# Editing a minibinder against a Flavobacteriaceae transcriptional regulator

The target is a helix-turn-helix transcriptional regulator from Flavobacteriaceae, possibly just one domain of it.

Target sequence: MSLTNQKPSLYPGMLCNGVEFFAVESEMKFIANGEVKPILNLPYQIVELGHEHIDKEPDLLKALQEWHPNSKTSQFNQFLKCRYGGLDYSADLEDNQFKDGDYFHCSKRSTCKYNGVICLSPKYKGKKLTAIEIKLMQLLSTNLTNEVIAEKLTIPYGSFHKYKQVLYEKLEVQTKPEIALITKSLNLI

Starting binder: SREARIRELERQIRETQAAMRRTGREGSAAQAAGASEEESVAYMLRYLELDARNVRLHNELKRVRAQ

The predicted pose of the binder on its target:
Amino acid sequence: MSLTNQKPSLYPGMLCNGVEFFAVESEMKFIANGEVKPILNLPYQIVELGHEHIDKEPDLLKALQEWHPNSKTSQFNQFLKCRYGGLDYSADLEDNQFKDGDYFHCSKRSTCKYNGVICLSPKYKGKKLTAIEIKLMQLLSTNLTNEVIAEKLTIPYGSFHKYKQVLYEKLEVQTKPEIALITKSLNLI
Amino acid sequence: SREARIRELERQIRETQAAMRRTGREGSAAQAAGASEEESVAYMLRYLELDARNVRLHNELKRVRAQ
């Protein structure tokens, strides 16, 4: 982030453009107009936009209410942490809309009751990636043999070729190095 | 009585939630009118205090109902 501030003065209604969220040691912060600020400084308009977004996704709302049944603040903070807690270089909130987040490499994903509900599955070229597709991409980015990959995915080796073929067609690629490049560009490795 | 305590806690919860909605609307309106950073933080601190009160009231209500 540049420390030199040649930014225009904020105008009412423009506070929601170019906002990025991230977590430092479990504390949420945001970046706006080149400044890093604690979440306490977040304008309420953005909190309101967040709750409006949550209300549009019934499964998300249900998960947040189950996790934090009586705290709107905790629900909002959990939403930000799980969906936008990873540092990236693109805005999380732009034009008064929450954008899709990048894949967050949460250490609790495999045991989390809300995996894939709050912490969205990533997309590539507008197509959502399923959990098995993500894991396959990660494994194909290693030196593991196809047989070992199939074993780690808990699929029959006879079916492995089809899973791989479907993935390659979906990503519009033909080689393992292309898979690895996409996988890295999505922060999946 | 226990029932009277429950009704009072339920009333306080409704009042707290209404206050949270009012604080949110007032904060949004102040922001649109060009409120300073200090004023905006003050609305957020009030909202957070009311949220914490809402949680405490719900915990107490749960405790009373379990007696």

Every structure and binding effect described here is computed, not measured.

## Glycine 27 to asparagine

Q: Gly27, in the binder's first helix, makes no steady contact with the target. What happens when it becomes asparagine?

A: The edit is predicted to stabilize the complex. Asn27 packs against the target's Tyr44, so the gain probably comes from placing a side chain where glycine offers none. This candidate becomes the reference, the design that further edits build on and are compared with.

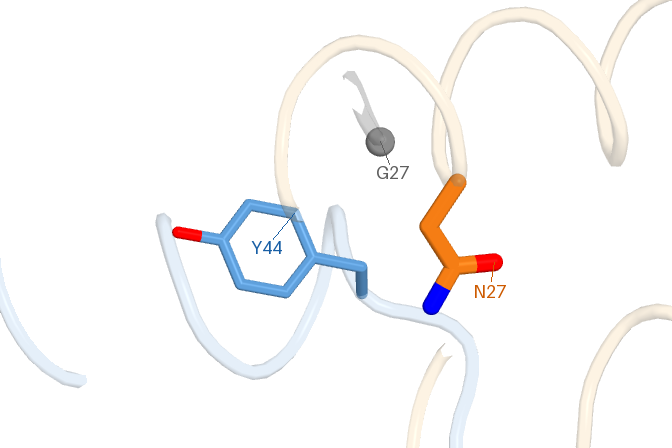
Glycine 27 to asparagine beside the target's Tyr44, with the old side chain gray, the new one orange and target residues blue. Here and below, any dashes link polar atoms that lie close in one sampled model; only those that persist from model to model count as bonds in the text.

## Glycine 24 to lysine, leucine 45 to valine

Q: The binder's Gly24, in the first helix, grazes the target's Tyr44, while Leu45, in the second, rests on the target's Leu40. How do lysine and valine fare in their places?

A: Together they are predicted to destabilize the complex severely, and no reliable binding pose emerges. Lysine may crowd Tyr44, or the shorter valine may fall short of Leu40, but the two effects cannot be separated.

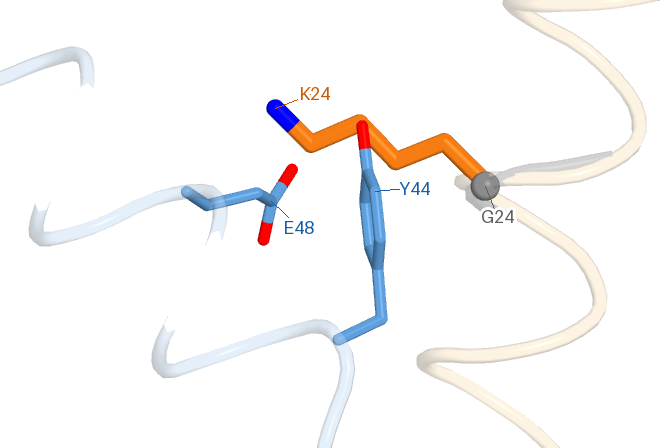
Glycine 24 to lysine, overlaid on the reference pose near the target's Tyr44 and Glu48.

## Tyrosine 47 to asparagine

Q: Tyr47, in the binder's second helix, lies against the target's Tyr44. What does asparagine do here?

A: A large destabilization is predicted, leaving the binder without a dependable placement. A small amide probably cannot replace the broad surface that an aromatic ring presents to Tyr44. The reference keeps Tyr47.

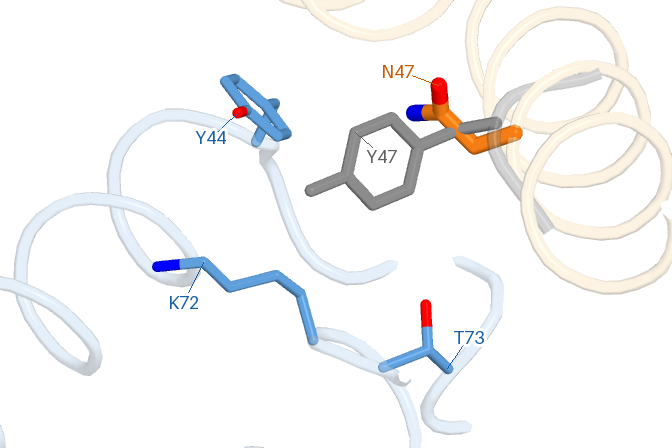
Tyrosine 47 to asparagine, overlaid on the reference pose with the target's Tyr44, Lys72 and Thr73.

## Glycine 24 to tryptophan, methionine 44 to leucine

Q: The binder's Gly24 only brushes the target's Tyr44, and its second-helix Met44 packs against both Leu40 and Tyr44 of the target. What follows from substituting tryptophan and leucine?

A: This pair is predicted to destabilize the complex greatly, with no trustworthy pose. Tryptophan may be too bulky, and branched leucine may fit less well than flexible methionine. Either could be responsible.

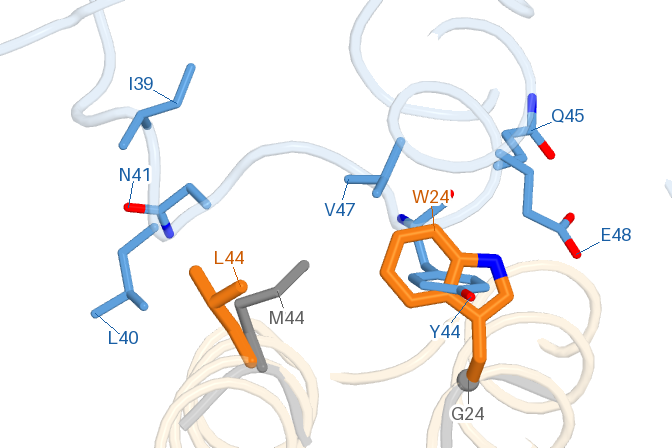
Methionine 44 to leucine and glycine 24 to tryptophan, overlaid on the reference pose around the target's Leu40, Tyr44 and Val47.

## Serine 28 to threonine, leucine 48 to valine

Q: In the reference, first-helix Ser28 lightly touches the target's Tyr44, Gln45 and Glu48, and second-helix Leu48 packs on the target's Thr73. What if they become threonine and valine?

A: The prediction is a more stable complex, and both edits enter the reference. Thr28 packs against the target's Gln45, while Val48 only skims Leu40 and Thr73. The binder's Asn27 also gains a hydrogen bond to the backbone of Tyr44. Threonine's extra methyl group may help seat the first helix, although neither edit can be credited alone.

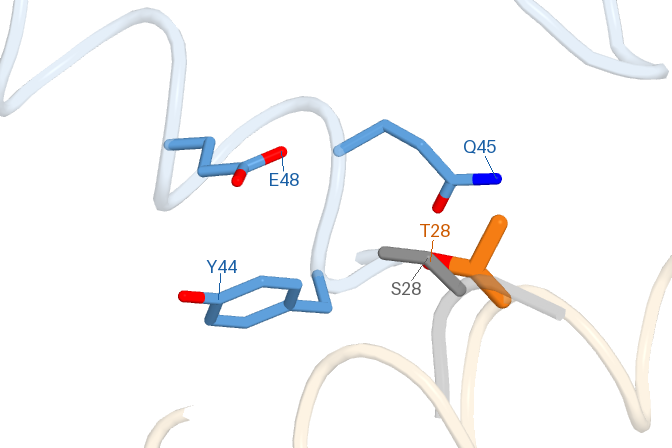
Serine 28 to threonine beside the target's Tyr44, Gln45 and Glu48.

## Glycine 24 to tyrosine, asparagine 27 to serine

Q: The binder's Gly24 sits at the fringe of the target's Tyr44, while Asn27 packs on that residue and hydrogen-bonds to its backbone. How does the complex respond to tyrosine at 24 and serine at 27?

A: It is predicted to be strongly destabilized, and no convincing pose is found. Serine may be too short to reproduce asparagine's contacts. This is also another large residue at 24, so crowding is an equally plausible cause.

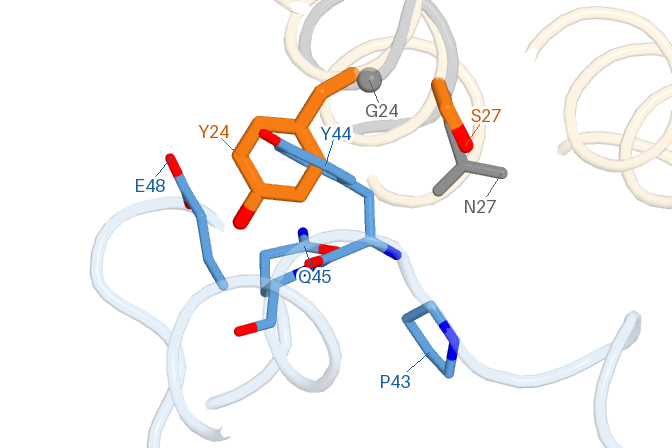
Asparagine 27 to serine and glycine 24 to tyrosine, overlaid on the reference pose near the target's Pro43, Tyr44 and Gln45.

## Glycine 24 to valine, glutamine 31 to methionine

Q: Along the binder's first helix, Gly24 makes glancing contact with the target's Tyr44, and Gln31 packs against the target's Pro43. What do valine and methionine bring?

A: They are predicted to destabilize the complex, so the reference stands. Val24 packs on Tyr44, and Met31 contacts Gln45 instead of Pro43. Meanwhile the binder's Asn27 loses its hydrogen bond and Thr28 its packing on Gln45. The new contacts seem to come at the expense of more useful ones.

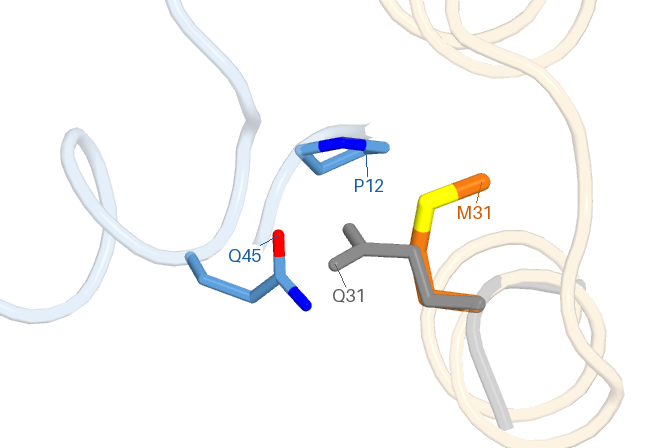
Glutamine 31 to methionine near the target's Pro12 and Gln45, with the reference binder overlaid on the candidate's pose.

## Methionine 44 to glycine

Q: The binder's Met44 now packs against the target's Tyr44. What is the effect of removing its side chain?

A: Glycine here is predicted to make the complex less stable. It scarcely touches the target's Leu42 and Tyr44, and the binder shifts. The binder's Thr23 and Ser40 pick up contacts with Tyr44, and Ser40 also meets Pro43, but Asn27's hydrogen bond and the packing of Thr28 and Gln31 disappear. Methionine probably fills a space that holds both helices in position.

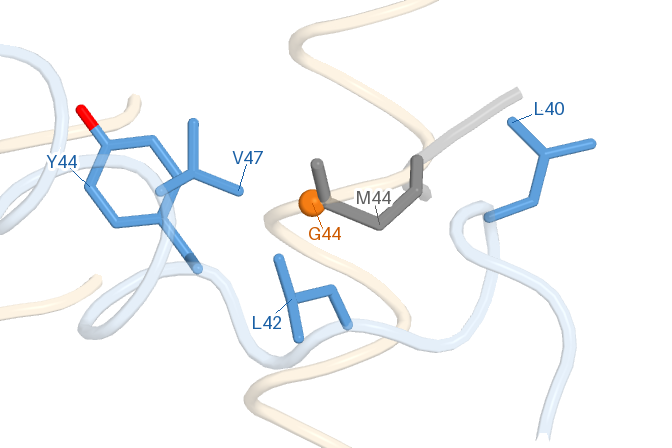
Methionine 44 to glycine among the target's Leu40, Leu42, Tyr44 and Val47.

## Glutamate 37 to methionine, methionine 44 to arginine

Q: Glu37, in the binder's second helix, forms a salt bridge with the target's Lys37 but lies near the like-charged Glu35. The binder's Met44 rests on Tyr44. What results from methionine at 37 and arginine at 44?

A: The candidate is predicted to destabilize the complex sharply. In a shifted pose, Met37 meets the target's Leu10, Arg44 meets Val47, and the binder's Val48 packs on Leu40. The salt bridge is gone, along with Asn27's hydrogen bond and the packing of Thr28 and Gln31. Losing a charge pair and pushing arginine into greasy surroundings could both contribute.

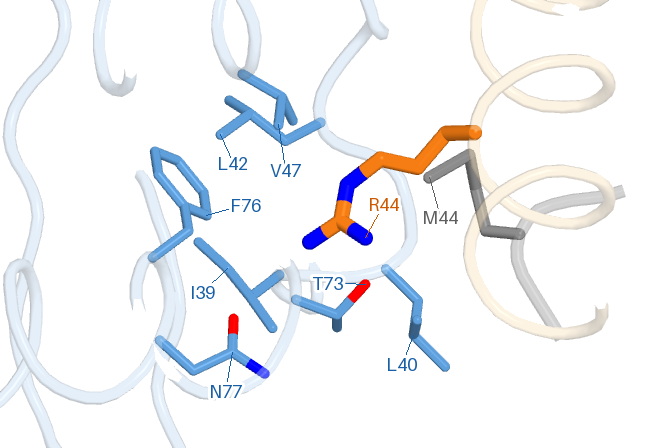
Methionine 44 to arginine, with target residues including Leu40, Leu42, Val47 and Phe76.

## Valine 41 to threonine

Q: Val41, in the binder's second helix, packs on the target's Leu40 and Asn41. What changes with threonine?

A: Predicted stability stays about the same, and the reference keeps valine. The similarly shaped Thr41 still packs on Leu40 and hydrogen-bonds to Asn41. That bond may merely repay the cost of taking a hydroxyl group out of water.

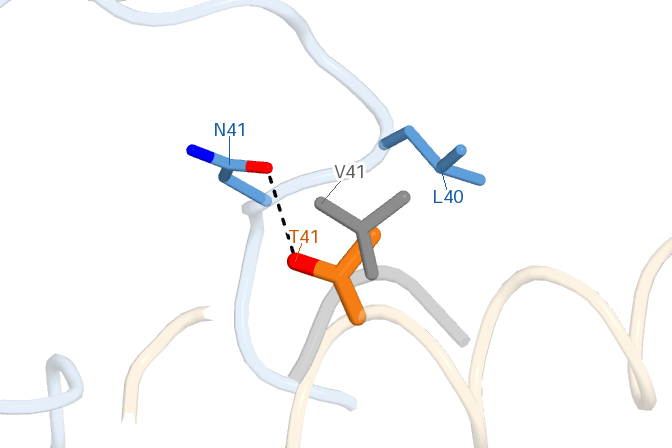
Valine 41 to threonine beside the target's Leu40 and Asn41.

## Aspartate 51 to threonine

Q: The binder's second-helix Asp51 hydrogen-bonds to the target's Ser71 and to the backbone of Lys72 and Thr73, and packs on Ser71 and Thr73. How does threonine fare?

A: This single edit is predicted to destabilize the complex drastically, leaving no credible pose. The target's Lys72 and Thr73 begin a helix, where exposed backbone NH groups suit a negative carboxylate. Threonine's lone neutral hydroxyl probably cannot sustain that network.

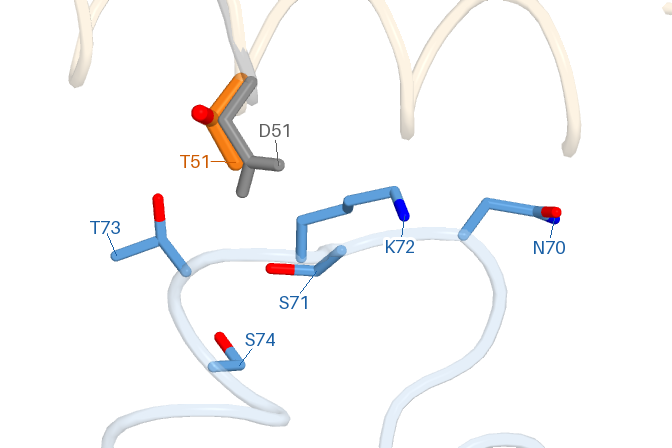
Aspartate 51 to threonine, overlaid on the reference pose beside target residues Asn70 through Ser74.

## Alanine 32 to arginine

Q: Ala32, in the binder's first helix, has no lasting contact with the target. What does a long, charged arginine do?

A: It is predicted to leave stability essentially unchanged and is not kept. Arg32 just brushes the target's Gln45, suggesting that it remains mostly in solvent.

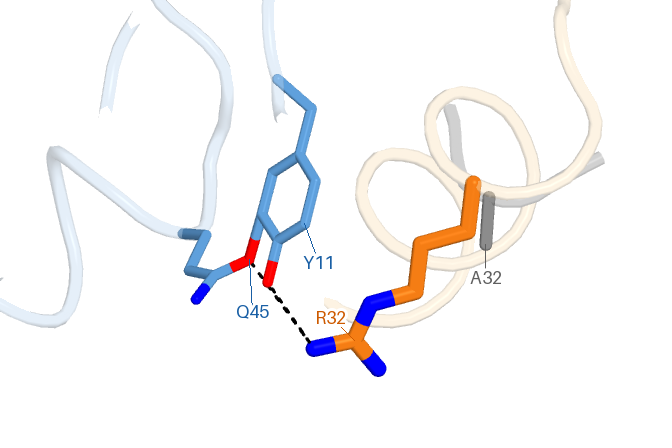
Alanine 32 to arginine near the target's Tyr11 and Gln45, with the reference binder overlaid on the candidate's pose.

## Arginine 25 to leucine, valine 48 to tyrosine

Q: The binder's first-helix Arg25 grazes the target's Tyr44, and its Val48 skims Leu40 and Thr73. What comes of leucine at 25 and tyrosine at 48?

A: Little change in stability is predicted, so neither edit is carried forward. Leu25 stays peripheral. Tyr48 packs on Leu40 and Thr73, and the binder's Tyr47 also reaches Thr73, but Thr28 loses its packing on Gln45. The gains and the loss may cancel.

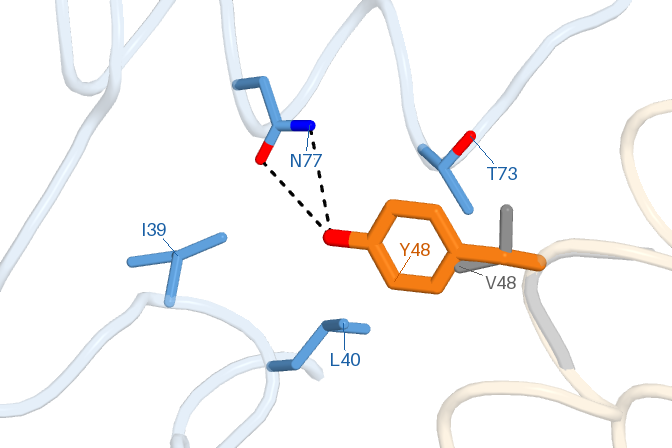
Valine 48 to tyrosine among the target's Ile39, Leu40, Thr73 and Asn77.

## Glutamine 31 to isoleucine

Q: The binder's Gln31 lies against the target's Pro43. What happens with a nonpolar isoleucine there?

A: The complex is predicted to be about as stable as before, and glutamine stays. Ile31 still packs on Pro43, which suggests that this contact needs no amide. The binder's Glu37 adds a hydrogen bond to the target's Tyr11 and packing on Lys37, while Thr28 loses its packing on Gln45.

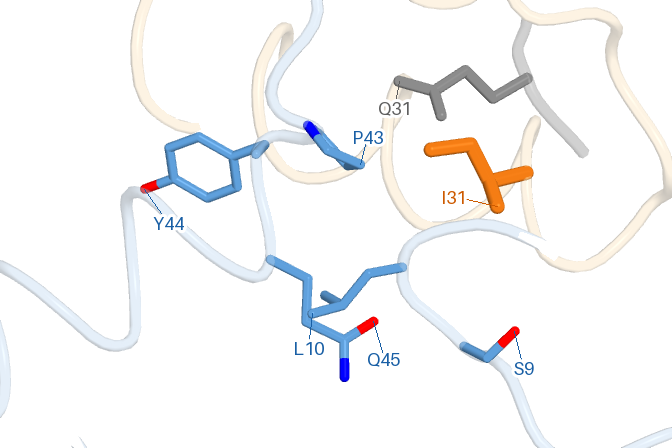
Glutamine 31 to isoleucine near the target's Leu10, Pro43, Tyr44 and Gln45.

## Alanine 32 to leucine

Q: The binder's Ala32 has no steady partner on the target. How does leucine compare?

A: No real shift in stability is predicted, and alanine remains. Leu32 makes only slight contact with the target's Tyr11. As with arginine, the side chain seems too far from the interface to matter.

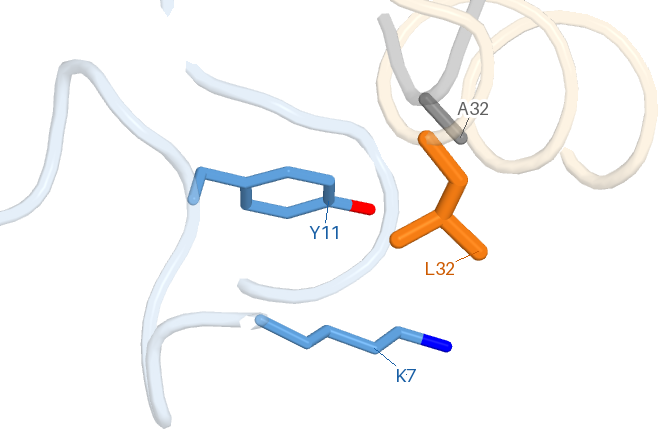
Alanine 32 to leucine near the target's Lys7 and Tyr11.

## Arginine 21 to tyrosine, aspartate 51 to threonine

Q: The binder's first-helix Arg21 lightly touches the target's Tyr44, while Asp51 hydrogen-bonds with Ser71, Lys72 and Thr73. What do tyrosine at 21 and threonine at 51 do together?

A: They are predicted to destabilize the complex severely, with no reliable pose. Threonine 51 does this on its own, so it is the likely cause, and Tyr21 offers no rescue.

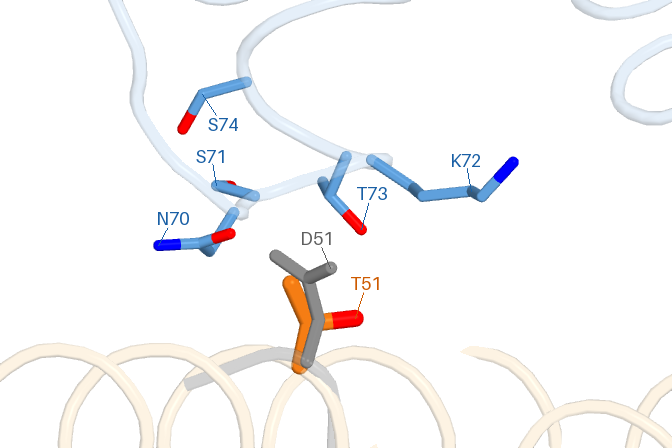
Aspartate 51 to threonine, overlaid on the reference pose with target residues including Ser71, Lys72 and Thr73.

## The best design and what this target wants

The best design carries glycine 27 to asparagine, serine 28 to threonine and leucine 48 to valine. It is predicted to form a far more stable complex than the starting binder, with a confidently modelled interface.

Final binder: SREARIRELERQIRETQAAMRRTGRENTAAQAAGASEEESVAYMLRYVELDARNVRLHNELKRVRAQ

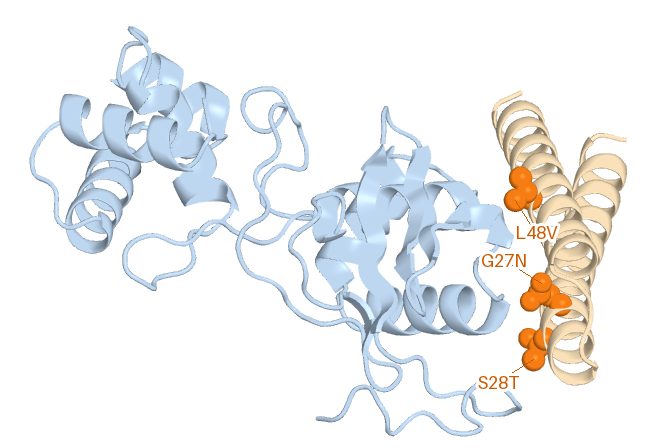
The whole final complex, with the target pale blue, the binder pale orange and side chains that differ from the start as orange spheres.

The predictions favor a binder that surrounds the target's Tyr44 with an aromatic ring at 47, methionine at 44 and asparagine at 27, which also bonds to the backbone. Beside these, Thr28 packs on the target's Gln45, and either glutamine or isoleucine at 31 covers Pro43.

They also favor aspartate at binder position 51, facing the target's Ser71 to Thr73. The binder's Asn54, Val55 and His58 extend that patch to Asn70, and Met20 touches Lys72, though none of these is tested by an edit. Elsewhere, valine or threonine at 41 and leucine at 45 cover the target's Leu40, and Glu37 pairs with Lys37. Binder positions 25, 32 and 48 appear tolerant.

The clearest things to avoid are replacing the ring at 47, removing the side chain at 44 and giving up the carboxylate at 51. Glycine also looks safest at 24, since every candidate with a larger residue there is predicted to bind less well, although each carries a second edit.